User: Near the end of this target's chain, a strand carries an aspartate, a negative charge that a binder could answer with a positive one. The target is a DUF3887 domain-containing protein from Aquimarina, and a small binder protein is already placed against it. I'd like to go through some mutations and guess each outcome first.
The target sequence is MKHTLILLFSTVLSMTITAQEADAYKKVTTSFTEHFNQQDAAAIFELYTPETQNDITKEGVAAFVKGCYSQFGKLTQTEFQNTSGKVHTYTATFEKASLSMELLLDDQDKIISIQFDQL
The starting binder is EVVIEVGDFKARLIFVDDYPAVAIVDFKSRGRLHRLIRVFQGQGEGKSIRSLEEFEEKLFRKAVEEDRPYVVELIEKEIEKVRERFERRRRQ

Co-folded model of the target and the binder:
Amino acid sequence: MKHTLILLFSTVLSMTITAQEADAYKKVTTSFTEHFNQQDAAAIFELYTPETQNDITKEGVAAFVKGCYSQFGKLTQTEFQNTSGKVHTYTATFEKASLSMELLLDDQDKIISIQFDQL
Amino acid sequence: EVVIEVGDFKARLIFVDDYPAVAIVDFKSRGRLHRLIRVFQGQGEGKSIRSLEEFEEKLFRKAVEEDRPYVVELIEKEIEKVRERFERRRRQ
Repeated sequence: MKHTLILLFSTVLSMTITAQEADAYKKVTTSFTEHFNQQDAAAIFELYTPETQNDITKEGVAAFVKGCYSQFGKLTQTEFQNTSGKVHTYTATFEKASLSMELLLDDQDKIISIQFDQL
Repeated sequence: EVVIEVGDFKARLIFVDDYPAVAIVDFKSRGRLHRLIRVFQGQGEGKSIRSLEEFEEKLFRKAVEEDRPYVVELIEKEIEKVRERFERRRRQ
């Protein structure tokens, strides 16, 4: 008399698919942080794509850097949160505020878009 | 900087060299304090206007449950002043 006990071992591998920060994005956020804290608007301008450089001005980038630095102080940390497509979302911690930062790079690791908003 | 205050609503629009740099809006909604912040990344005049309009739409959604449509109207007037200023500069 054959007794076949079929134990269904359901090892539910809980695969938490965690988005990972791309190395290029980490390098760009590090460079942005360094340039921002030095108030080096020219260096920040150079991080943008050529296409975005046609849509912005060096004076506008200088205004952004000066205004943001005077309101919030130094950028002390960018902490990766998640991705949606190629857009990376960070928490950007300044001395006086924490903001959401969304970053999109092109295939040459230049900034297509960077946007800060309230958390 | 342009400051708009109406009751418990306060908007600060910070400009550097006539470019919008930071917008900070504080208001109270049903006993809670809310803060909206937009940082403008030095885009050209058209993209700066679009970013201001996007911020206005976000503000409107947050304020719709409060009876404050006139506050959004005040922000619209400031955005139109920025648009007019950019148009004058481009044509000179």
What holds the two together at the outset?

Advisor: Everything here, structures and outcomes alike, is a computational prediction; no assay stands behind it. That aspartate is the target's Asp117, and in the starting model the binder's Arg38 and Lys58 both form salt bridges with it. Another binder lysine, Lys47, pairs with the target's Asp55. Between these charges, the binder's strands lay Val16, Tyr19, Val22, Ile24 and Val39 over a largely helical patch of the target that includes Ala63, Phe64 and Phe72. Strand 4 of the binder also runs beside the target's last strand, sharing backbone hydrogen bonds with it.

User: Start with G42N, in a binder loop. What does the glycine do, and does asparagine change anything?

Advisor: Gly42 shares a backbone hydrogen bond with the target's Thr57. The mutation is computed to be neutral, so the working design keeps its glycine. Asn42 has no lasting contact with the target, and the Thr57 bond is gone. The likely reading is that this bond adds little, since losing it costs nothing noticeable.

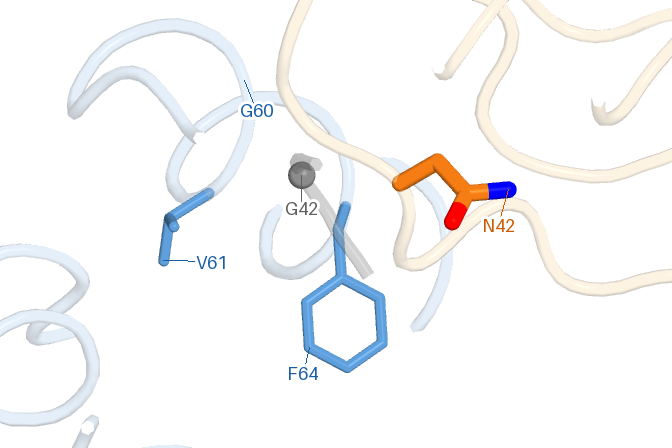
Close-up of G42N, with the old side chain in gray, the new one in orange and the target's Gly60, Val61 and Phe64 in blue. Dashes in these pictures mark polar contacts in a single prediction; the text counts only contacts that most of the models share.

User: Next is a pair, L36F/Q41P. Leu36 is in strand 4 and Gln41 in the loop after it. What do they touch?

Advisor: Leu36 packs against the target's Gln118. Gln41 is busier: its backbone hydrogen-bonds to Tyr48, its side chain bonds to the backbone of Ile114, and it also contacts Gln115. The double mutant is a poorer predicted binder and is set aside. Phe36 has only a marginal contact with Gln118, while Pro41 rests on Phe64 and Ile114 without any of the hydrogen bonds. Proline has no amide side chain to replace glutamine's, which may be part of the cost, but the pair can't be split into separate effects.

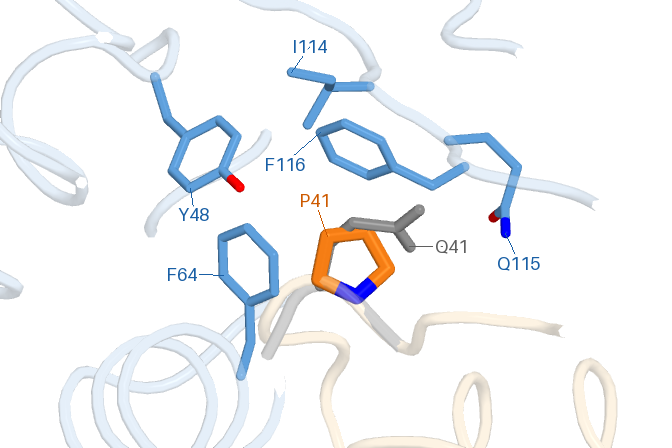
Close-up of Q41P with the target's Tyr48, Phe64, Ile114, Gln115 and Phe116.

User: What about R12E/I24T? One changes a charge in strand 2, the other swaps a greasy residue in strand 3 for a smaller polar one.

Advisor: In the working design, Arg12 hydrogen-bonds to the target's Gln71, and Ile24 packs on Phe72. With both mutations, predicted affinity is lower, so neither is kept. Glu12 still hydrogen-bonds to Gln71, but Thr24 has no lasting contact. Losing nonpolar surface beside an aromatic ring is the likelier cause, though the reversed charge at position 12 isn't ruled out.

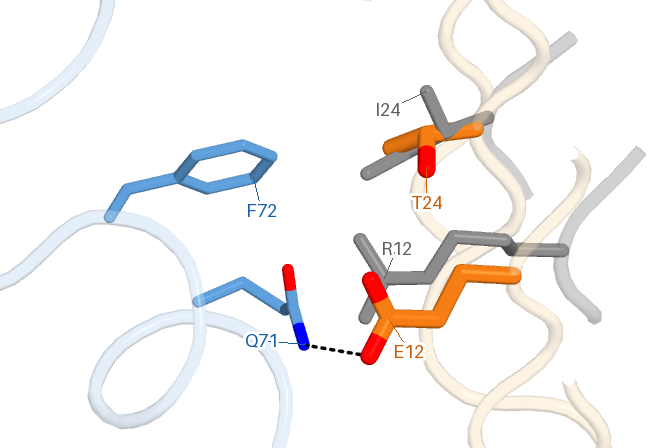
Close-up of R12E and I24T with the target's Gln71 and Phe72.

User: Now V16D. Val16 is in strand 2. Could an aspartate find a partner there?

Advisor: Val16 packs on the target's Ala63 and Lys66, so a pairing with the lysine sounds plausible. Yet V16D is computed to be strongly unfavorable, and valine stays. The model doesn't place Asp16 reliably, so its contacts can't be read. A charged group probably sits poorly where a nonpolar one was packed, even with a lysine nearby.

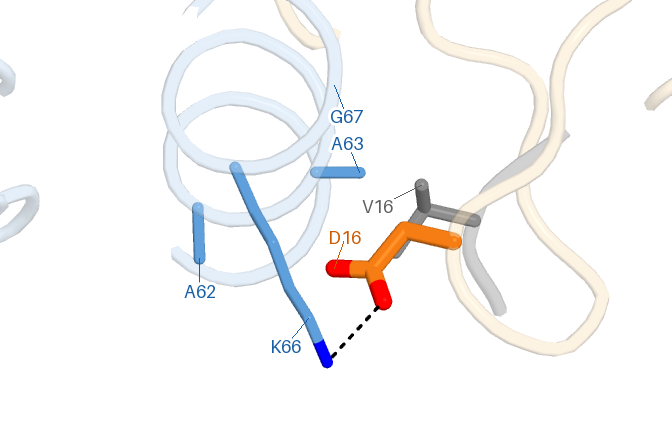
Close-up of V16D with the target's Ala62, Ala63, Lys66 and Gly67.

User: Then try V16P, which is nonpolar like valine.

Advisor: The valine being replaced still has the same contacts, Ala63 and Lys66. V16P is a much poorer predicted binder, and it is dropped. Again the new residue has no dependable position. Proline keeps the greasy character but lacks the backbone NH and fits badly within a strand, so the strand itself may suffer.

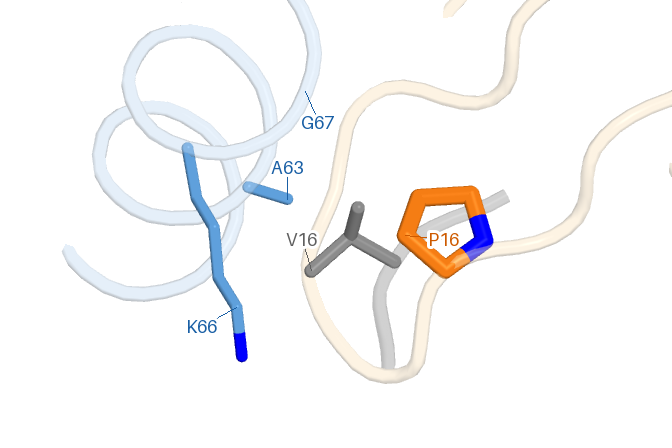
Close-up of V16P, laid onto the earlier design's pose, with the target's Ala63, Lys66 and Gly67.

User: R35Q/V64P next. Are these even at the interface?

Advisor: Hardly. Arg35, in strand 4, only grazes the target's Gln118, and Val64, in a binder loop, has no lasting contact. The double mutant is a better predicted binder, and both changes enter the working design. Gln35 still only grazes Gln118 and Pro64 touches nothing, while Gln41 loses its backbone hydrogen bond to Tyr48. The contacts don't explain the gain, and nothing shows which mutation brings it.

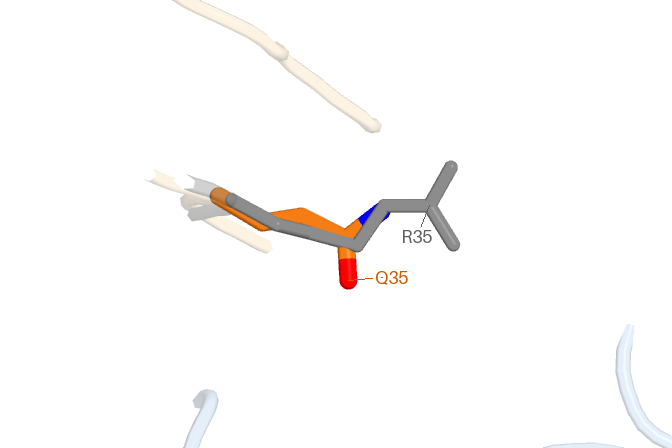
Close-up of R35Q, with no target residue close enough to be drawn.

User: K47E reverses a charge at helix 1. What is the lysine doing?

Advisor: Lys47 packs against the target's Asp55 and forms a salt bridge with it. Reversing the charge makes a poorer predicted binder, so lysine remains. Glu47 has no lasting contact with the target, and nearby Ile37 shifts its packing from Gln118 to Phe72. The simplest inference is that glutamate and aspartate, both negative, repel each other.

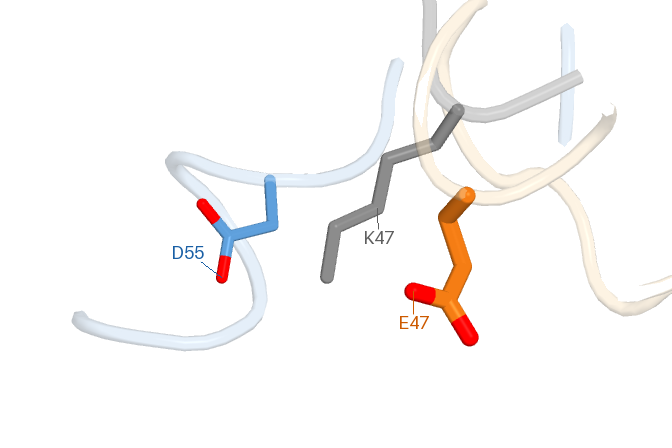
Close-up of K47E with the target's Asp55.

User: Same swap, different place: K62E, further along helix 1.

Advisor: Lys62 has no lasting contact with the target. Here predicted affinity is higher, and Glu62 joins the working design. It touches nothing on the target either. Elsewhere, Ile37 now packs on Phe72 and Val39 shares a backbone hydrogen bond with Phe116, while Gly42 gives up its bond with Thr57. Those shifts are remote from the mutation, so the cause remains open.

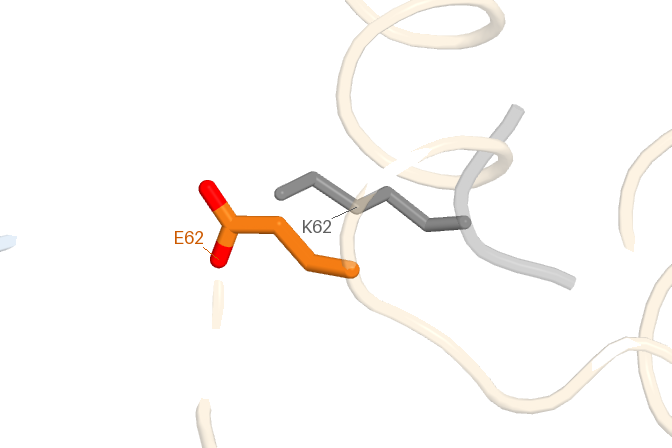
Close-up of K62E, with no target residue close enough to be drawn.

User: A21L adds bulk in strand 3. Is there room?

Advisor: Ala21 lies close to the target's Ala63 and Gly67 but makes only slight contact. A21L is computed to be strongly unfavorable, and alanine stays. Leu21 does gain packing on Phe64 and Gly67. However, Arg12 loses its hydrogen bond to Gln71, Val16 its contact with Lys66, and Val22 its contact with Gln71. The larger side chain probably crowds its neighbors out of place.

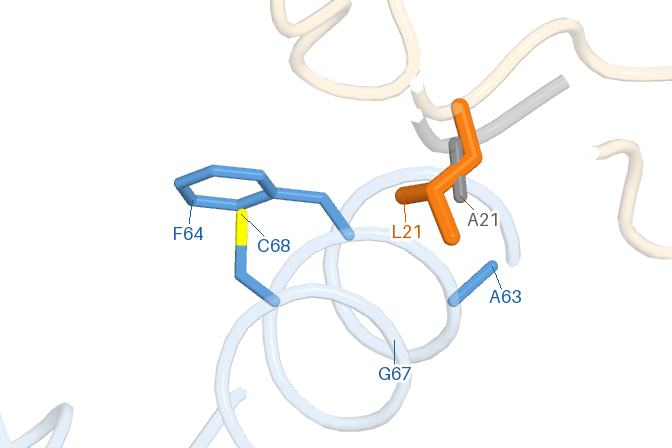
Close-up of A21L with the target's Ala63, Phe64, Gly67 and Cys68.

User: Let's take L36V/K47Y, a trimmed side chain and an aromatic in place of a charge.

Advisor: Leu36 packs on the target's Gln118, and Lys47 holds its salt bridge with Asp55. Together the mutations make a poorer predicted binder, and both are rejected. Val36 keeps its contact with Gln118, whereas Tyr47 moves onto Ile56. Tyrosine can't replace the lost charge pairing, a plausible cause, but this round doesn't isolate it. Tyr19 also loses a hydrogen bond to Thr57 that the working design had gained.

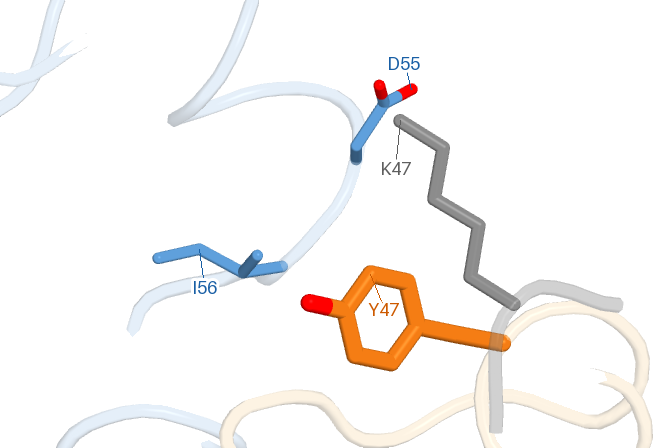
Close-up of K47Y with the target's Asp55 and Ile56.

User: V16A/V22K returns to position 16 and adds a lysine in strand 3.

Advisor: Val16 packs on Ala63 and Lys66, and Val22 on the target's Gln71 and Phe72. Predicted affinity is much lower for the pair, so both valines stay. Neither new side chain has a trustworthy position. Ala16 offers less nonpolar surface and Lys22 brings a charge to a greasy contact; either could be to blame.

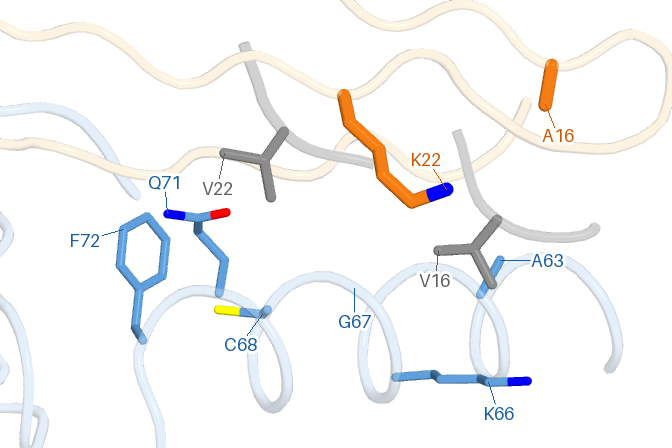
Close-up of V16A and V22K, laid onto the earlier design's pose, with the target's Ala63, Lys66, Gly67, Cys68, Gln71 and Phe72.

User: I24V is much gentler, only a slightly smaller side chain.

Advisor: In the current working design, Ile24 packs on the target's Gln71. Even so, I24V is computed to be unfavorable, and isoleucine is retained. Val24 has just a weak contact with Phe72, and a backbone hydrogen bond between Gly44 and Asp55 disappears. The shorter side chain probably covers less of the target.

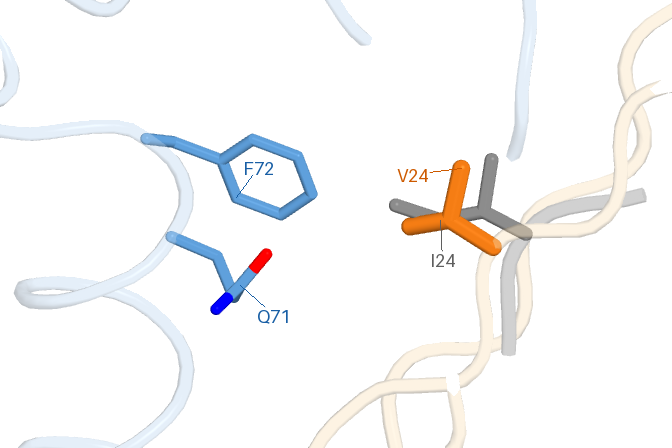
Close-up of I24V with the target's Gln71 and Phe72.

User: Y19A, in strand 3, strips a large aromatic down to a stub. What is at stake?

Advisor: Tyr19 packs on the target's Glu59, Gly60 and Ala63 and hydrogen-bonds to Thr57. Without it the binder is computed to be far poorer, so the tyrosine stays. Ala19 only grazes Ala63. Lys58 regains a salt bridge with Asp117, but that doesn't rescue the prediction. Alanine has neither the ring's surface nor its hydroxyl, which fits the size of the loss.

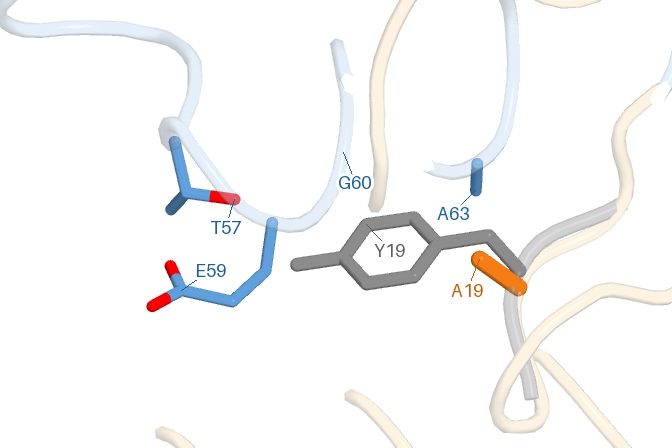
Close-up of Y19A with the target's Thr57, Glu59, Gly60 and Ala63.

User: What about V16T? Threonine is nearly valine's size.

Advisor: That makes it a useful comparison, since Val16's packing on Ala63 and Lys66 is what it must replace. V16T is a much poorer predicted binder, and valine holds its place. Thr16 has no reliable modelled position. With size almost matched, the added hydroxyl is the likely problem: this spot seems to need a nonpolar surface.

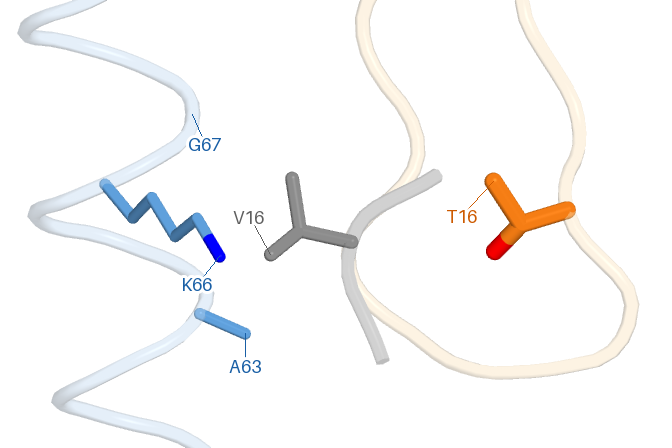
Close-up of V16T, laid onto the earlier design's pose, with the target's Ala63, Lys66 and Gly67.

User: Y19P/Q41E changes the tyrosine and the loop glutamine together.

Advisor: Tyr19 has the contacts already described, from Thr57 to Ala63, while Gln41 now packs on the target's Phe64 and Ile114. The pair is computed to be strongly unfavorable and goes no further. Neither replacement is placed with confidence. Proline lacks tyrosine's ring and hydroxyl, a likely contributor, but the share owed to Glu41 is unknown.

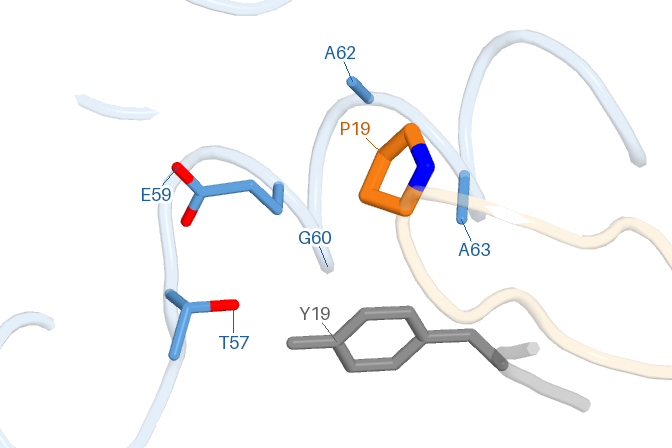
Close-up of Y19P, laid onto the earlier design's pose, with the target's Thr57, Glu59, Gly60, Ala62 and Ala63.

User: And I14G/Y19P, with the same proline but a different partner?

Advisor: Ile14, in strand 2, packs on the target's Gln71; Tyr19 is as before. Predicted affinity is again much lower, and both original residues stay. The model can't settle either new residue. Glycine has no side chain to cover Gln71, and proline loses the aromatic contact, so both may contribute.

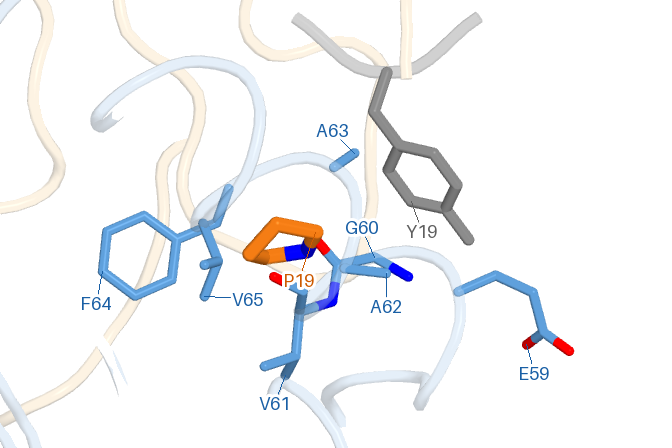
Close-up of Y19P, laid onto the earlier design's pose, with target residues including Glu59, Gly60, Ala63 and Phe64.

User: L36I keeps the same atoms in a different arrangement. Does that matter?

Advisor: Leu36 packs on Gln118 at the target's tail. L36I is a poorer predicted binder, so leucine is kept. Ile36 has only a faint contact with Gln118, and Tyr19 loses its hydrogen bond to Thr57, although Gly42 recovers its own. As size and polarity match, the side chain's shape is the probable difference.

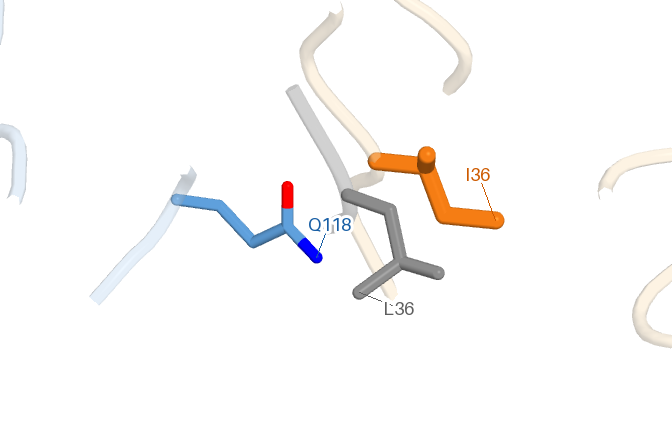
Close-up of L36I with the target's Gln118.

User: V16S makes that position small and polar.

Advisor: Val16 is still packed on Ala63 and Lys66. The serine version is computed to be far poorer and is discarded. Ser16 has no firm position in the model. It is both smaller and more polar than valine, so it likely gives up the nonpolar contact.

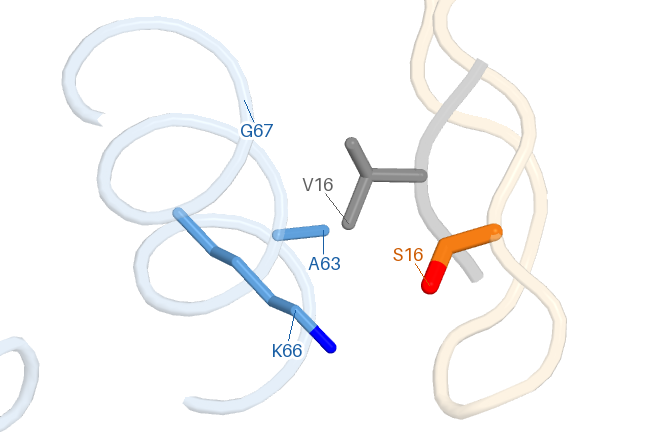
Close-up of V16S with the target's Ala63, Lys66 and Gly67.

User: Last on my list is A11G, in strand 2. Does Ala11 touch the target?

Advisor: No, it has no lasting contact. A11G is computed to be favorable, and Gly11 is carried forward. The glycine touches nothing either. Lys58 regains its salt bridge with Asp117, while Ile37 and Val39 lose backbone hydrogen bonds to the target's last strand. The salt bridge may help, but it also appears in the far poorer Y19A, so it can't be the whole explanation.

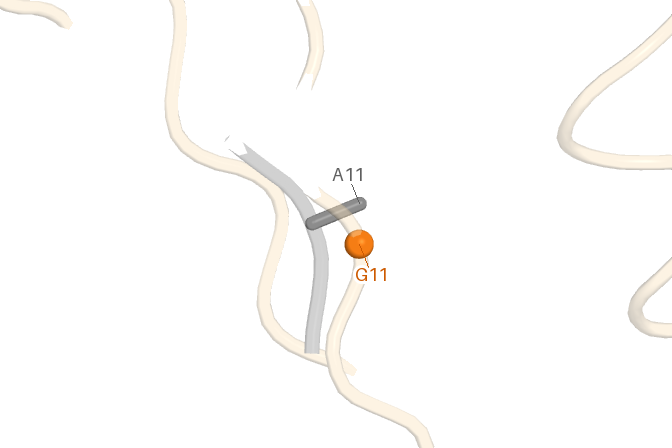
Close-up of A11G, with no target residue close enough to be drawn.

User: So where does the working design end up?

Advisor: It carries A11G, R35Q, K62E and V64P, and is a much better predicted binder than the starting design.
The final sequence is EVVIEVGDFKGRLIFVDDYPAVAIVDFKSRGRLHQLIRVFQGQGEGKSIRSLEEFEEKLFREAPEEDRPYVVELIEKEIEKVRERFERRRRQ

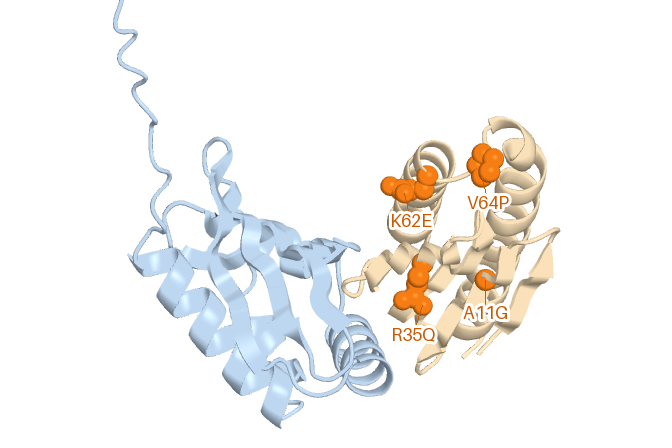
The whole final complex, with the target in pale blue, the binder in pale orange and the side chains that differ from the start as orange spheres.

User: What does this target want from a binder?

Advisor: The predictions favor a nonpolar center flanked by positive charges. Position 16 is the strictest: it wants valine against Ala63 and Lys66. Aspartate, proline, threonine and serine each fail there alone, and alanine fails alongside V22K. Position 19 wants tyrosine, for its broad packing and its hydrogen bond to Thr57; alanine alone is far poorer, and proline fails in both pairs.

Around them, keep isoleucine at 24 and leucine at 36, where even close relatives lower the prediction. Valine at 22 and isoleucine at 14 also look worth keeping, though they are tested only in pairs. Leave alanine at 21, because extra bulk there disturbs its neighbors.

For charge, keep Lys47 facing Asp55; glutamate alone is poorer there. Arg38 and Lys58 suit Asp117, though neither is mutated here. Gln41 is best left alone, with the caveat that its changes always come with others.

Avoid polar or charged side chains against the Ala63 and Phe72 patch, and don't assume that more contact means a better prediction. All the mutations carried forward lie at positions with little or no contact with the target, so residues away from the interface deserve testing too, even when the model can't say why they help.